Reading the interface between a minibinder and a bacterial globin-sensor protein

The starting design is a 78-residue minibinder with three helices, and it lays the second of them across its target, a bacterial globin-sensor domain-containing protein.

Target sequence: MGQDIFAQLVRGISIGKLKTYQIYEGFKVRAHLHKVNTEILRKAVPRFWARLEEGDEDFAKDLAQAVLVSHLDMITAVLDFLGIPHENGFFAKDMDAKPYFTEGWESRVIEKFRSVYPEALLLFYINHLRWEVLGATEAYVSVSPGPA

Starting binder sequence: SRIAREVLRAFRRFLAAMAERGPVERPEFYLYYGAFRGFAERRLAGDPEALRRVLRIIRREAEEFLREREEAARRRRQ

This is the structural model for those sequences.
């Protein structure tokens, strides 16, 4: 993922979603979240890139969460494609989603959506599902060559 | 703990997968690392001591991984 794709992910961050899910402690926007807007986030891209380069772990965690909750349209499309029940991208507390992940699901998601969403975003969410829901011990790596 | 060992094994495989992808910039690496940290925090929420230990270990291993890749890149330029 180059800085161009990163800028797209940051510009896609939804202020409304950050407020709804209270993703602000590591993001360091607590008291002023209501003043943050899309234009401020767009201008913040170089600073966000620099904070990641410094290895600011709390920021990295919250930025990763911000990207996920801001792309609920992609998340719901993926879950609908896999036939997995959800409420706006979230599983019911007691639901076991594991049976819905049939063999080869990762490549099918990539094939279905790579023309619609950035492959880096799809891989990011696929690995979230692998770790969070499936308890997988290794990351998924697309066999497709990355764009230059 | 068994869960802590599983999380550490997953992190080391994550590093191996990143190494196989080829060049990765530090900001890109840390975005994925942030996602993994979120996973680790949720998986070990019931064991704060194990979580603290795991987070210390993966931070150290991430820094070592990046240092080694940057050093290797420097050697290839010579």
């Amino acid at each position: 993922m180059g800085q161009d794709i990163f800028a797209q992910l940051v510009r896609g961050i939804s202020i409304g979603k950050l407020k709804t899910y209270q993703i602000y402690e590591g993001f360091k926007v607590r008291a002023h979240l209501h003043k943050v807007n899309t234009e401020i986030l767009r201008k913040a891209v170089p600073r966000f890139w620099a904070r990641l380069e410094e290895g600011d772990e709390d920021f990295a965690k919250d930025l990763a969460q911000a990207v996920l909750v801001s792309h609920l349209d992609m998340i719901t499309a993926v879950l609908d494609f896999l036939g997995i029940p959800h409420e706006n991208g979230f599983f019911a507390k007691d639901m076991d989603a594991k049976p819905y992940f049939t063999e080869g699901w990762e490549s099918r998601v990539i094939e279905k959506f790579r023309s619609v969403y950035p492959e880096a975003l799809l891989l990011f969410y696929i690995n979230h599902l692998r770790w969070e829901v499936l308890g997988a011990t290794e990351a998924y790596v697309s066999v497709s060559p990355g764009p230059a | 703990s068994r869960i802590a060992r599983e999380v550490l094994r997953a992190f080391r495989r994550f590093l191996a997968a990143m190494a196989e992808r080829g060049p990765v910039e530090r900001p890109e690496f840390y975005l994925y690392y942030g996602a993994f940290r979120g996973f680790a925090e949720r998986r070990l929420a019931g064991d704060p001591e194990a979580l603290r230990r795991v987070l210390r270990i993966i931070r150290r291993e991430a820094e070592e991984f990046l240092r080694e890749r940057e050093e290797a890149a420097r050697r290839r330029r010579q």

Along that helix, the binder's Pro27, Tyr30, Leu31, Ala35, Phe36 and Phe39 meet a largely nonpolar stretch of the target that includes Trp49, Leu52, Phe124 and Trp131. Charged binder residues pair with the target's Glu57, Asp58, Lys61 and Glu132, while helices 1 and 3 add contacts of their own. Every structure here is computed, and every verdict on binding comes from a prediction rather than a measurement. Each mutation is made in the binder and judged against the incumbent, the best design so far.

1. In helix 1, Phe14 rests against the target's Trp131. What does Phe14→Met do? The design ranks better and becomes the incumbent. Methionine keeps the Trp131 contact and also reaches the target's Tyr140, as the binder's Ala17 now does. A flexible nonpolar chain may settle into this spot more easily than a rigid ring.

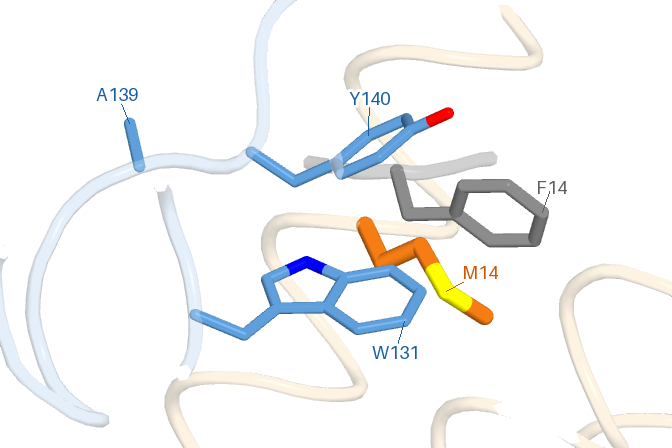
Phe14→Met beside Trp131, Ala139 and Tyr140, with the old side chain gray, the new one orange and target residues blue. Here and below, any dashes link polar atoms that lie close in one sampled model; the discussion ignores those that don't recur across predictions.

2. Arg26, at the start of helix 2, lies along the target's Glu53 and hydrogen-bonds to its backbone. How does Arg26→Asn compare? Predicted binding is greatly reduced. Asparagine only grazes Glu53 and is probably too short to make the bond. Elsewhere, the binder's Tyr32 gains a hydrogen bond to the target's Phe124 backbone, while Ala35 loses touch with Trp131.

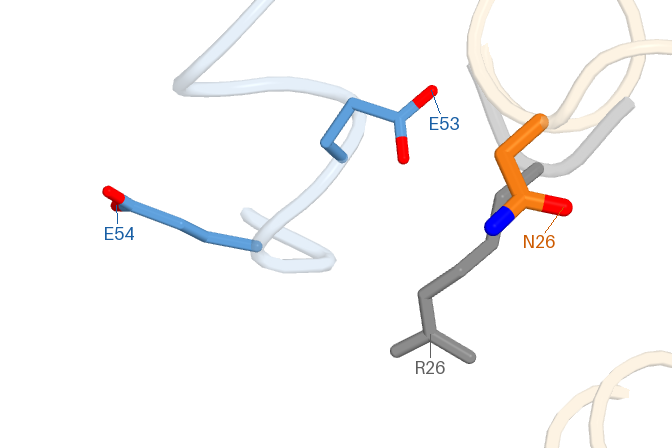
Arg26→Asn with the target's Glu53 and Glu54.

3. From helix 3, Arg59 contacts the target's Glu57 and forms a salt bridge with it. What follows from Arg59→Asn? The calculation strongly disfavors it. Asparagine still touches Glu57 but has no charge to pair with it. The binder also loses its Tyr33 hydrogen bond to Glu57 and its Arg37 salt bridge to Asp58, which suggests that these polar contacts support one another.

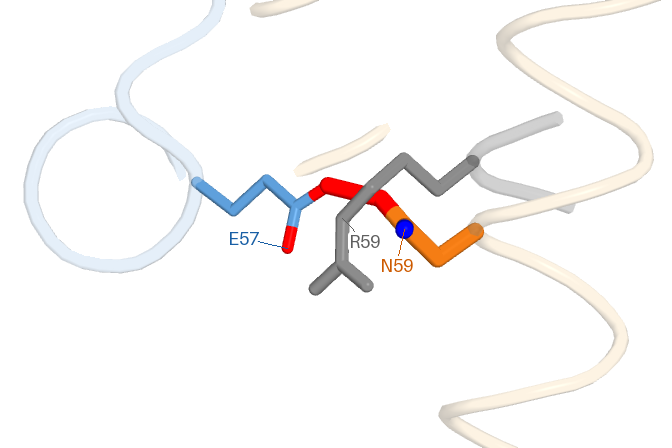
Arg59→Asn next to the target's Glu57.

4. Pro27 nestles against the target's Trp49, Leu52 and Glu53. How does the design fare with Pro27→Leu? It ranks far worse. The prediction no longer places the binder reliably, so new contacts cannot be read. Proline's compact ring may both fit this surface and help shape the start of helix 2.

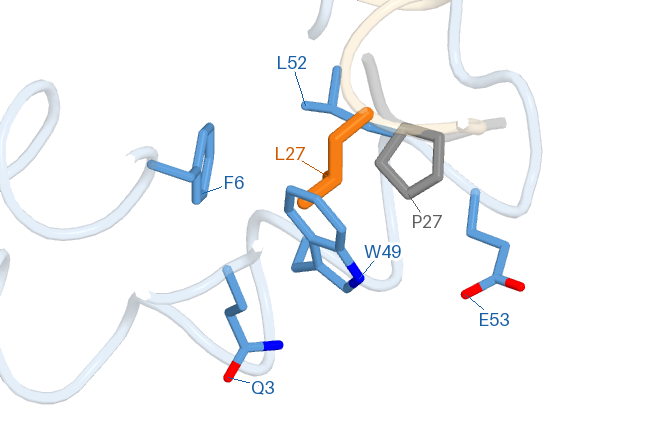
Pro27→Leu overlaid on the incumbent's pose, among the target's Phe6, Trp49, Leu52 and Glu53.

5. Tyr30 covers the target's Leu52 and Gly55. What is the effect of Tyr30→Phe, which removes the hydroxyl? Predicted binding is essentially unchanged, and the incumbent stays. Phenylalanine covers the same residues, and the binder's Arg37 comes into closer contact with Glu57. The ring seems to do the work here.

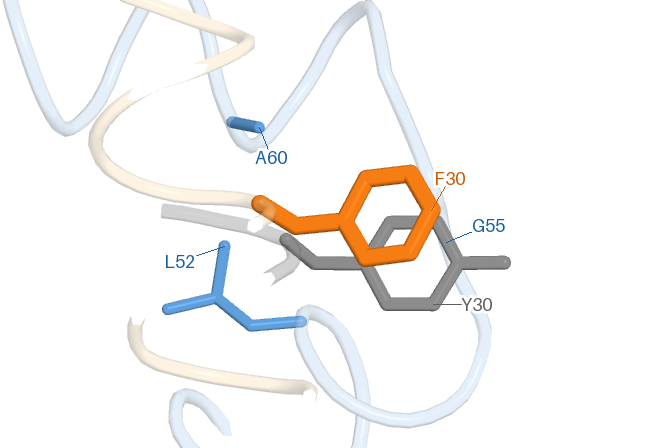
Tyr30→Phe with the target's Leu52, Gly55 and Ala60.

6. Phe36 leans on the target's Trp131. What happens with Phe36→Val? The mutation is expected to hurt badly, and no dependable binding arrangement emerges. Valine probably cannot span the distance to the tryptophan, and its branching near the backbone suits a helix poorly.

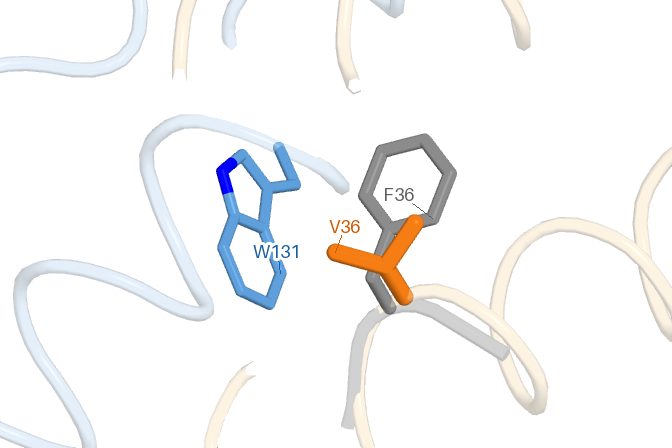
Phe36→Val superimposed on the incumbent's pose, beside the target's Trp131.

7. Gly34 makes only glancing contact with the target's Ala60, Lys61 and Ala64. What comes of adding a methyl group with Gly34→Ala? The design ranks far worse, and its position on the target becomes uncertain. Alanine usually stabilizes a helix better than glycine, so the likely problem is space: the chains may approach too closely here to admit a side chain.

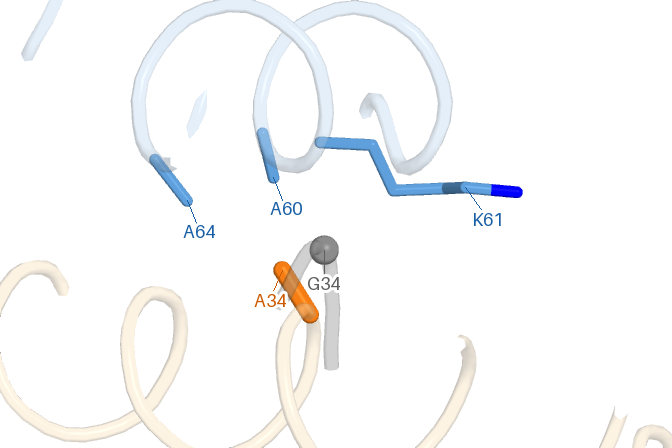
Gly34→Ala facing the target's Ala60, Lys61 and Ala64.

8. Tyr33 lies against the target's Glu57 and hydrogen-bonds to it. How is Tyr33→Ile received? It is heavily disfavored by the calculation. Isoleucine scarcely reaches Glu57, although the binder's Arg37 gains contact there. This acidic residue appears to need a long partner with a hydrogen-bond donor at its tip.

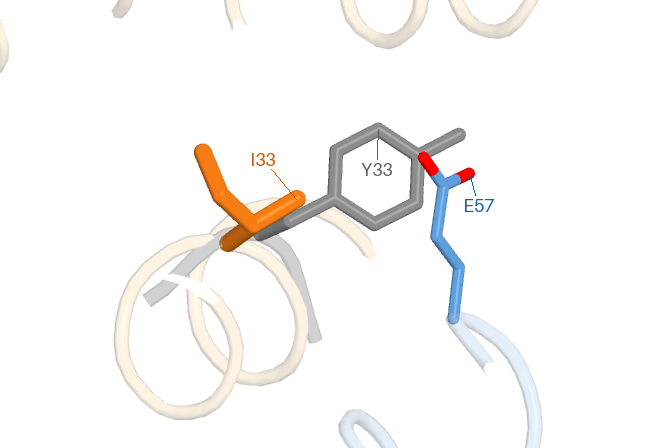
Tyr33→Ile near the target's Glu57.

9. Glu28 touches the target's Met1 and hydrogen-bonds to its backbone. Where does Glu28→Ala leave the design? It ranks about level, so the incumbent is kept. Alanine still touches Met1 without the hydrogen bond, and the binder's Ala17 parts from Tyr140. A bond to a chain end, which is often mobile and exposed to water, may be worth little.

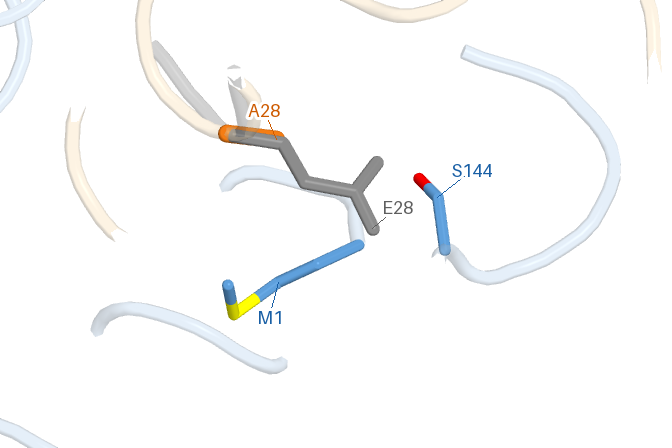
Glu28→Ala with the target's Met1 and Ser144.

10. Leu31 sits among the target's Leu52, Leu63, Ala64 and Phe124. What does the calculation make of Leu31→Tyr? Predicted binding falls steeply, and the model cannot settle on a placement. Tyrosine is plausibly too long and rigid for this nonpolar pocket, which also offers little to its hydroxyl.

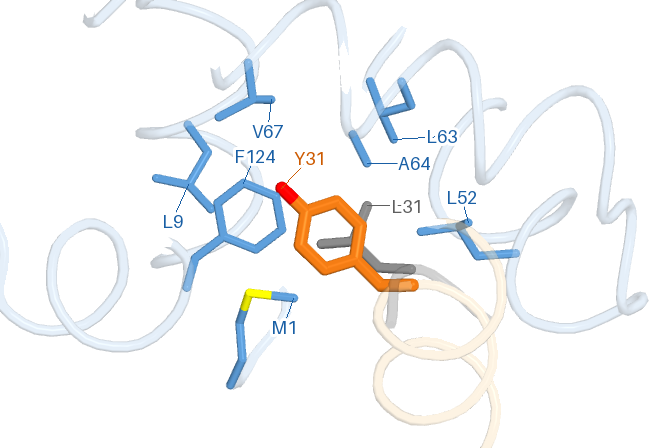
Leu31→Tyr amid the target's Leu52, Leu63, Ala64, Val67 and Phe124.

11. Tyr30 still lies over the target's Leu52 and Gly55. How does Tyr30→Arg turn out? This design ranks far worse. Arginine keeps those contacts and adds a hydrogen bond to the Leu52 backbone, and the binder's Arg37 gains contact with Glu57. However, Arg26 loses its hydrogen bond to Glu53, Ala35 its contact with Phe124, and Arg37 its salt bridge to Asp58. Since phenylalanine is tolerated, a flat, uncharged ring probably seats this part of the helix better.

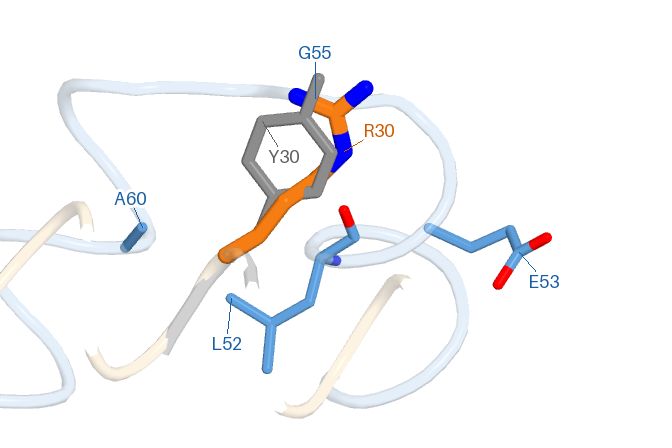
Tyr30→Arg with the target's Leu52, Glu53, Gly55 and Ala60.

12. Ala35 meets the target's Phe124 and Trp131. What results from Ala35→Trp? It is expected to hurt a great deal. Tryptophan keeps both neighbors and adds the target's Ala64 and His128, but the binder's Ala17 comes away from Tyr140 and its Glu41 no longer rests against Lys61. The bulky ring may wedge the surfaces apart, so touching more residues need not mean fitting better.

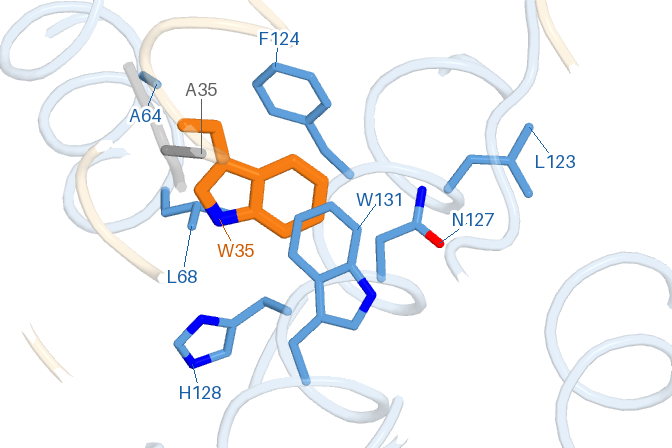
Ala35→Trp among the target's Ala64, Phe124, His128 and Trp131.

13. Back in the pocket formed by the target's Leu52, Leu63, Ala64 and Phe124, what does Leu31→Ala do? The calculation strongly disfavors it and yields no trustworthy pose. Alanine presumably leaves the pocket empty. Taken with the tyrosine result, this points to a site that wants a nonpolar side chain of about leucine's size.

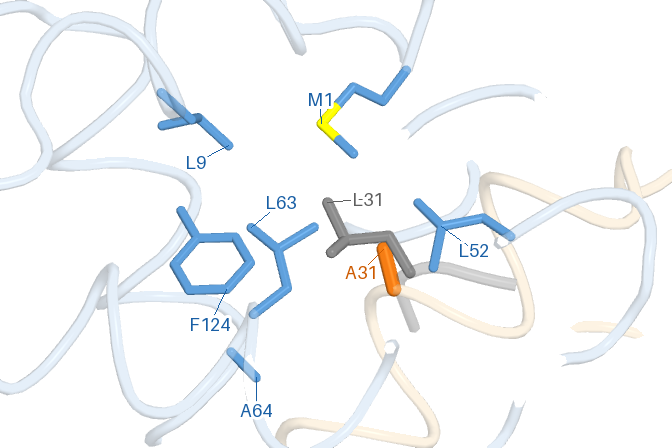
Leu31→Ala with the target's Leu52, Leu63, Ala64 and Phe124.

14. With Ala35 lying against the target's Phe124 and Trp131, how does Ala35→Ile compare? Predicted binding is reduced, though less than with tryptophan. Isoleucine touches Phe124 but not Trp131, and the binder's Tyr33 loses its hydrogen bond to Glu57. Both replacements suggest that a small side chain lets the helix sit close.

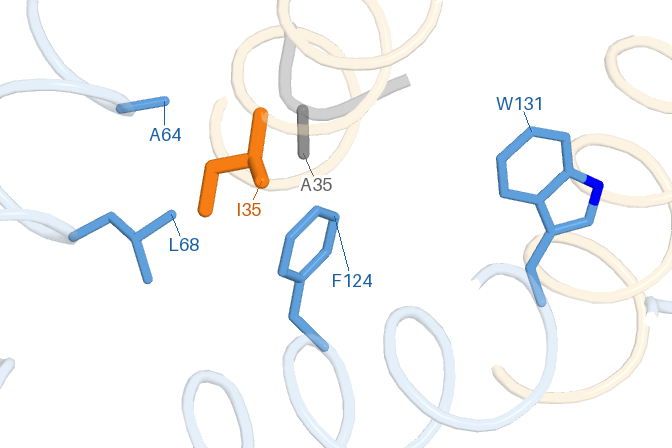
Ala35→Ile beside the target's Ala64, Leu68, Phe124 and Trp131.

15. Arg26 holds the target's Glu53 through close contact and a hydrogen bond to its backbone. What about Arg26→His? The design ranks worse, by a smaller margin than with asparagine. Histidine preserves both interactions, so the contacts alone do not explain the drop. Arginine's positive charge may count near the target's acidic Glu53 and Glu54, since histidine is mostly neutral.

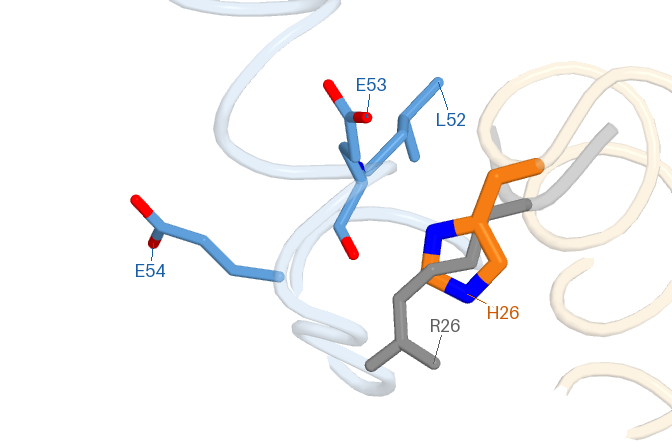
Arg26→His with the target's Leu52, Glu53 and Glu54.

16. Glu28 rests on the target's Met1 and bonds to its backbone. What changes with Glu28→Trp? Predicted binding is greatly improved, and this design becomes the incumbent. Tryptophan lies against the target's Ile5, Phe6, Leu9 and Trp49 and hydrogen-bonds to the Gly2 backbone. The binder shifts as well: its Ala10 meets Trp131, its Arg43 forms a salt bridge with Glu132, and its Ala17 leaves Tyr140. The gain probably comes largely from covering a nonpolar patch that neither glutamate nor alanine engages.

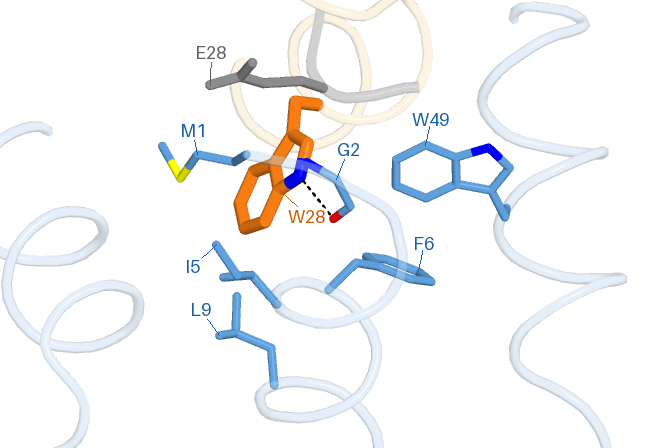
Glu28→Trp with the target's Met1, Gly2, Ile5, Phe6, Leu9 and Trp49.

17. Trp28 now spans the target's Ile5, Phe6, Leu9 and Trp49 and bonds to the Gly2 backbone. How does Trp28→Val fare? It ranks worse, and tryptophan stays. Valine keeps only the Trp49 contact. Being nonpolar is apparently not enough without the reach to cover the patch, and perhaps the ring's hydrogen-bond donor too.

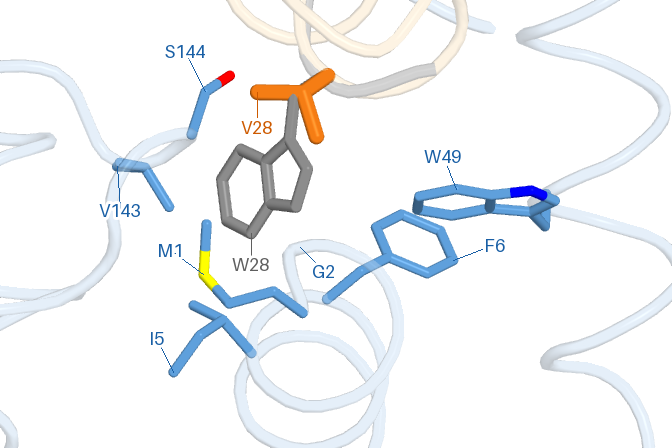
Trp28→Val near the target's Gly2, Ile5, Phe6 and Trp49.

The best design overall carries Phe14→Met/Glu28→Trp. It ranks far better than the start, and its interface is predicted with confidence.

Final binder sequence: SRIAREVLRAFRRMLAAMAERGPVERPWFYLYYGAFRGFAERRLAGDPEALRRVLRIIRREAEEFLREREEAARRRRQ

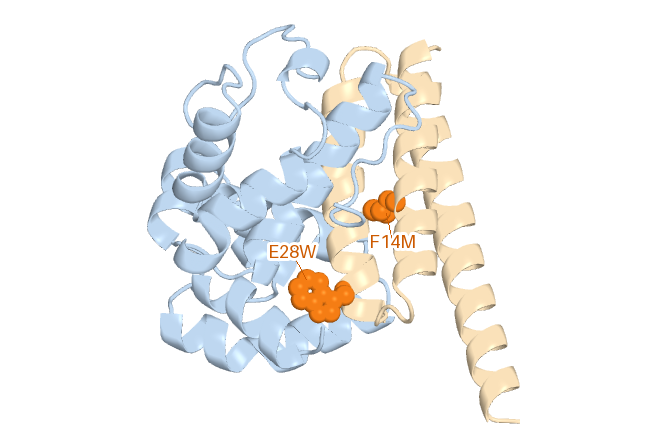
The whole final complex, with the target pale blue, the binder pale orange and the side chains that differ from the start as orange spheres.

For this target, the predictions favor a binder whose second helix fits closely along the nonpolar surface. On the binder, that means tryptophan at 28 for the patch around the target's Phe6 and Trp49, proline at 27 beside it, and leucine at 31 for the pocket by Leu63 and Phe124. Position 30 takes tyrosine or phenylalanine over Leu52. Against the target's Trp131, phenylalanine is preferred to valine at 36, and methionine to phenylalanine at 14.

At the acidic edge, the predictions favor long side chains that donate hydrogen bonds: the binder's Arg26 for the target's Glu53, and its Tyr33 and Arg59 for Glu57. The salt bridges made by the binder's Arg37, Glu41, Arg42 and Arg43 appear in the final model but are not tested directly. The changes to avoid are added bulk at Gly34 or Ala35, a much larger or smaller residue at 31, arginine at 30, and shorter replacements for the residues that reach the acidic edge.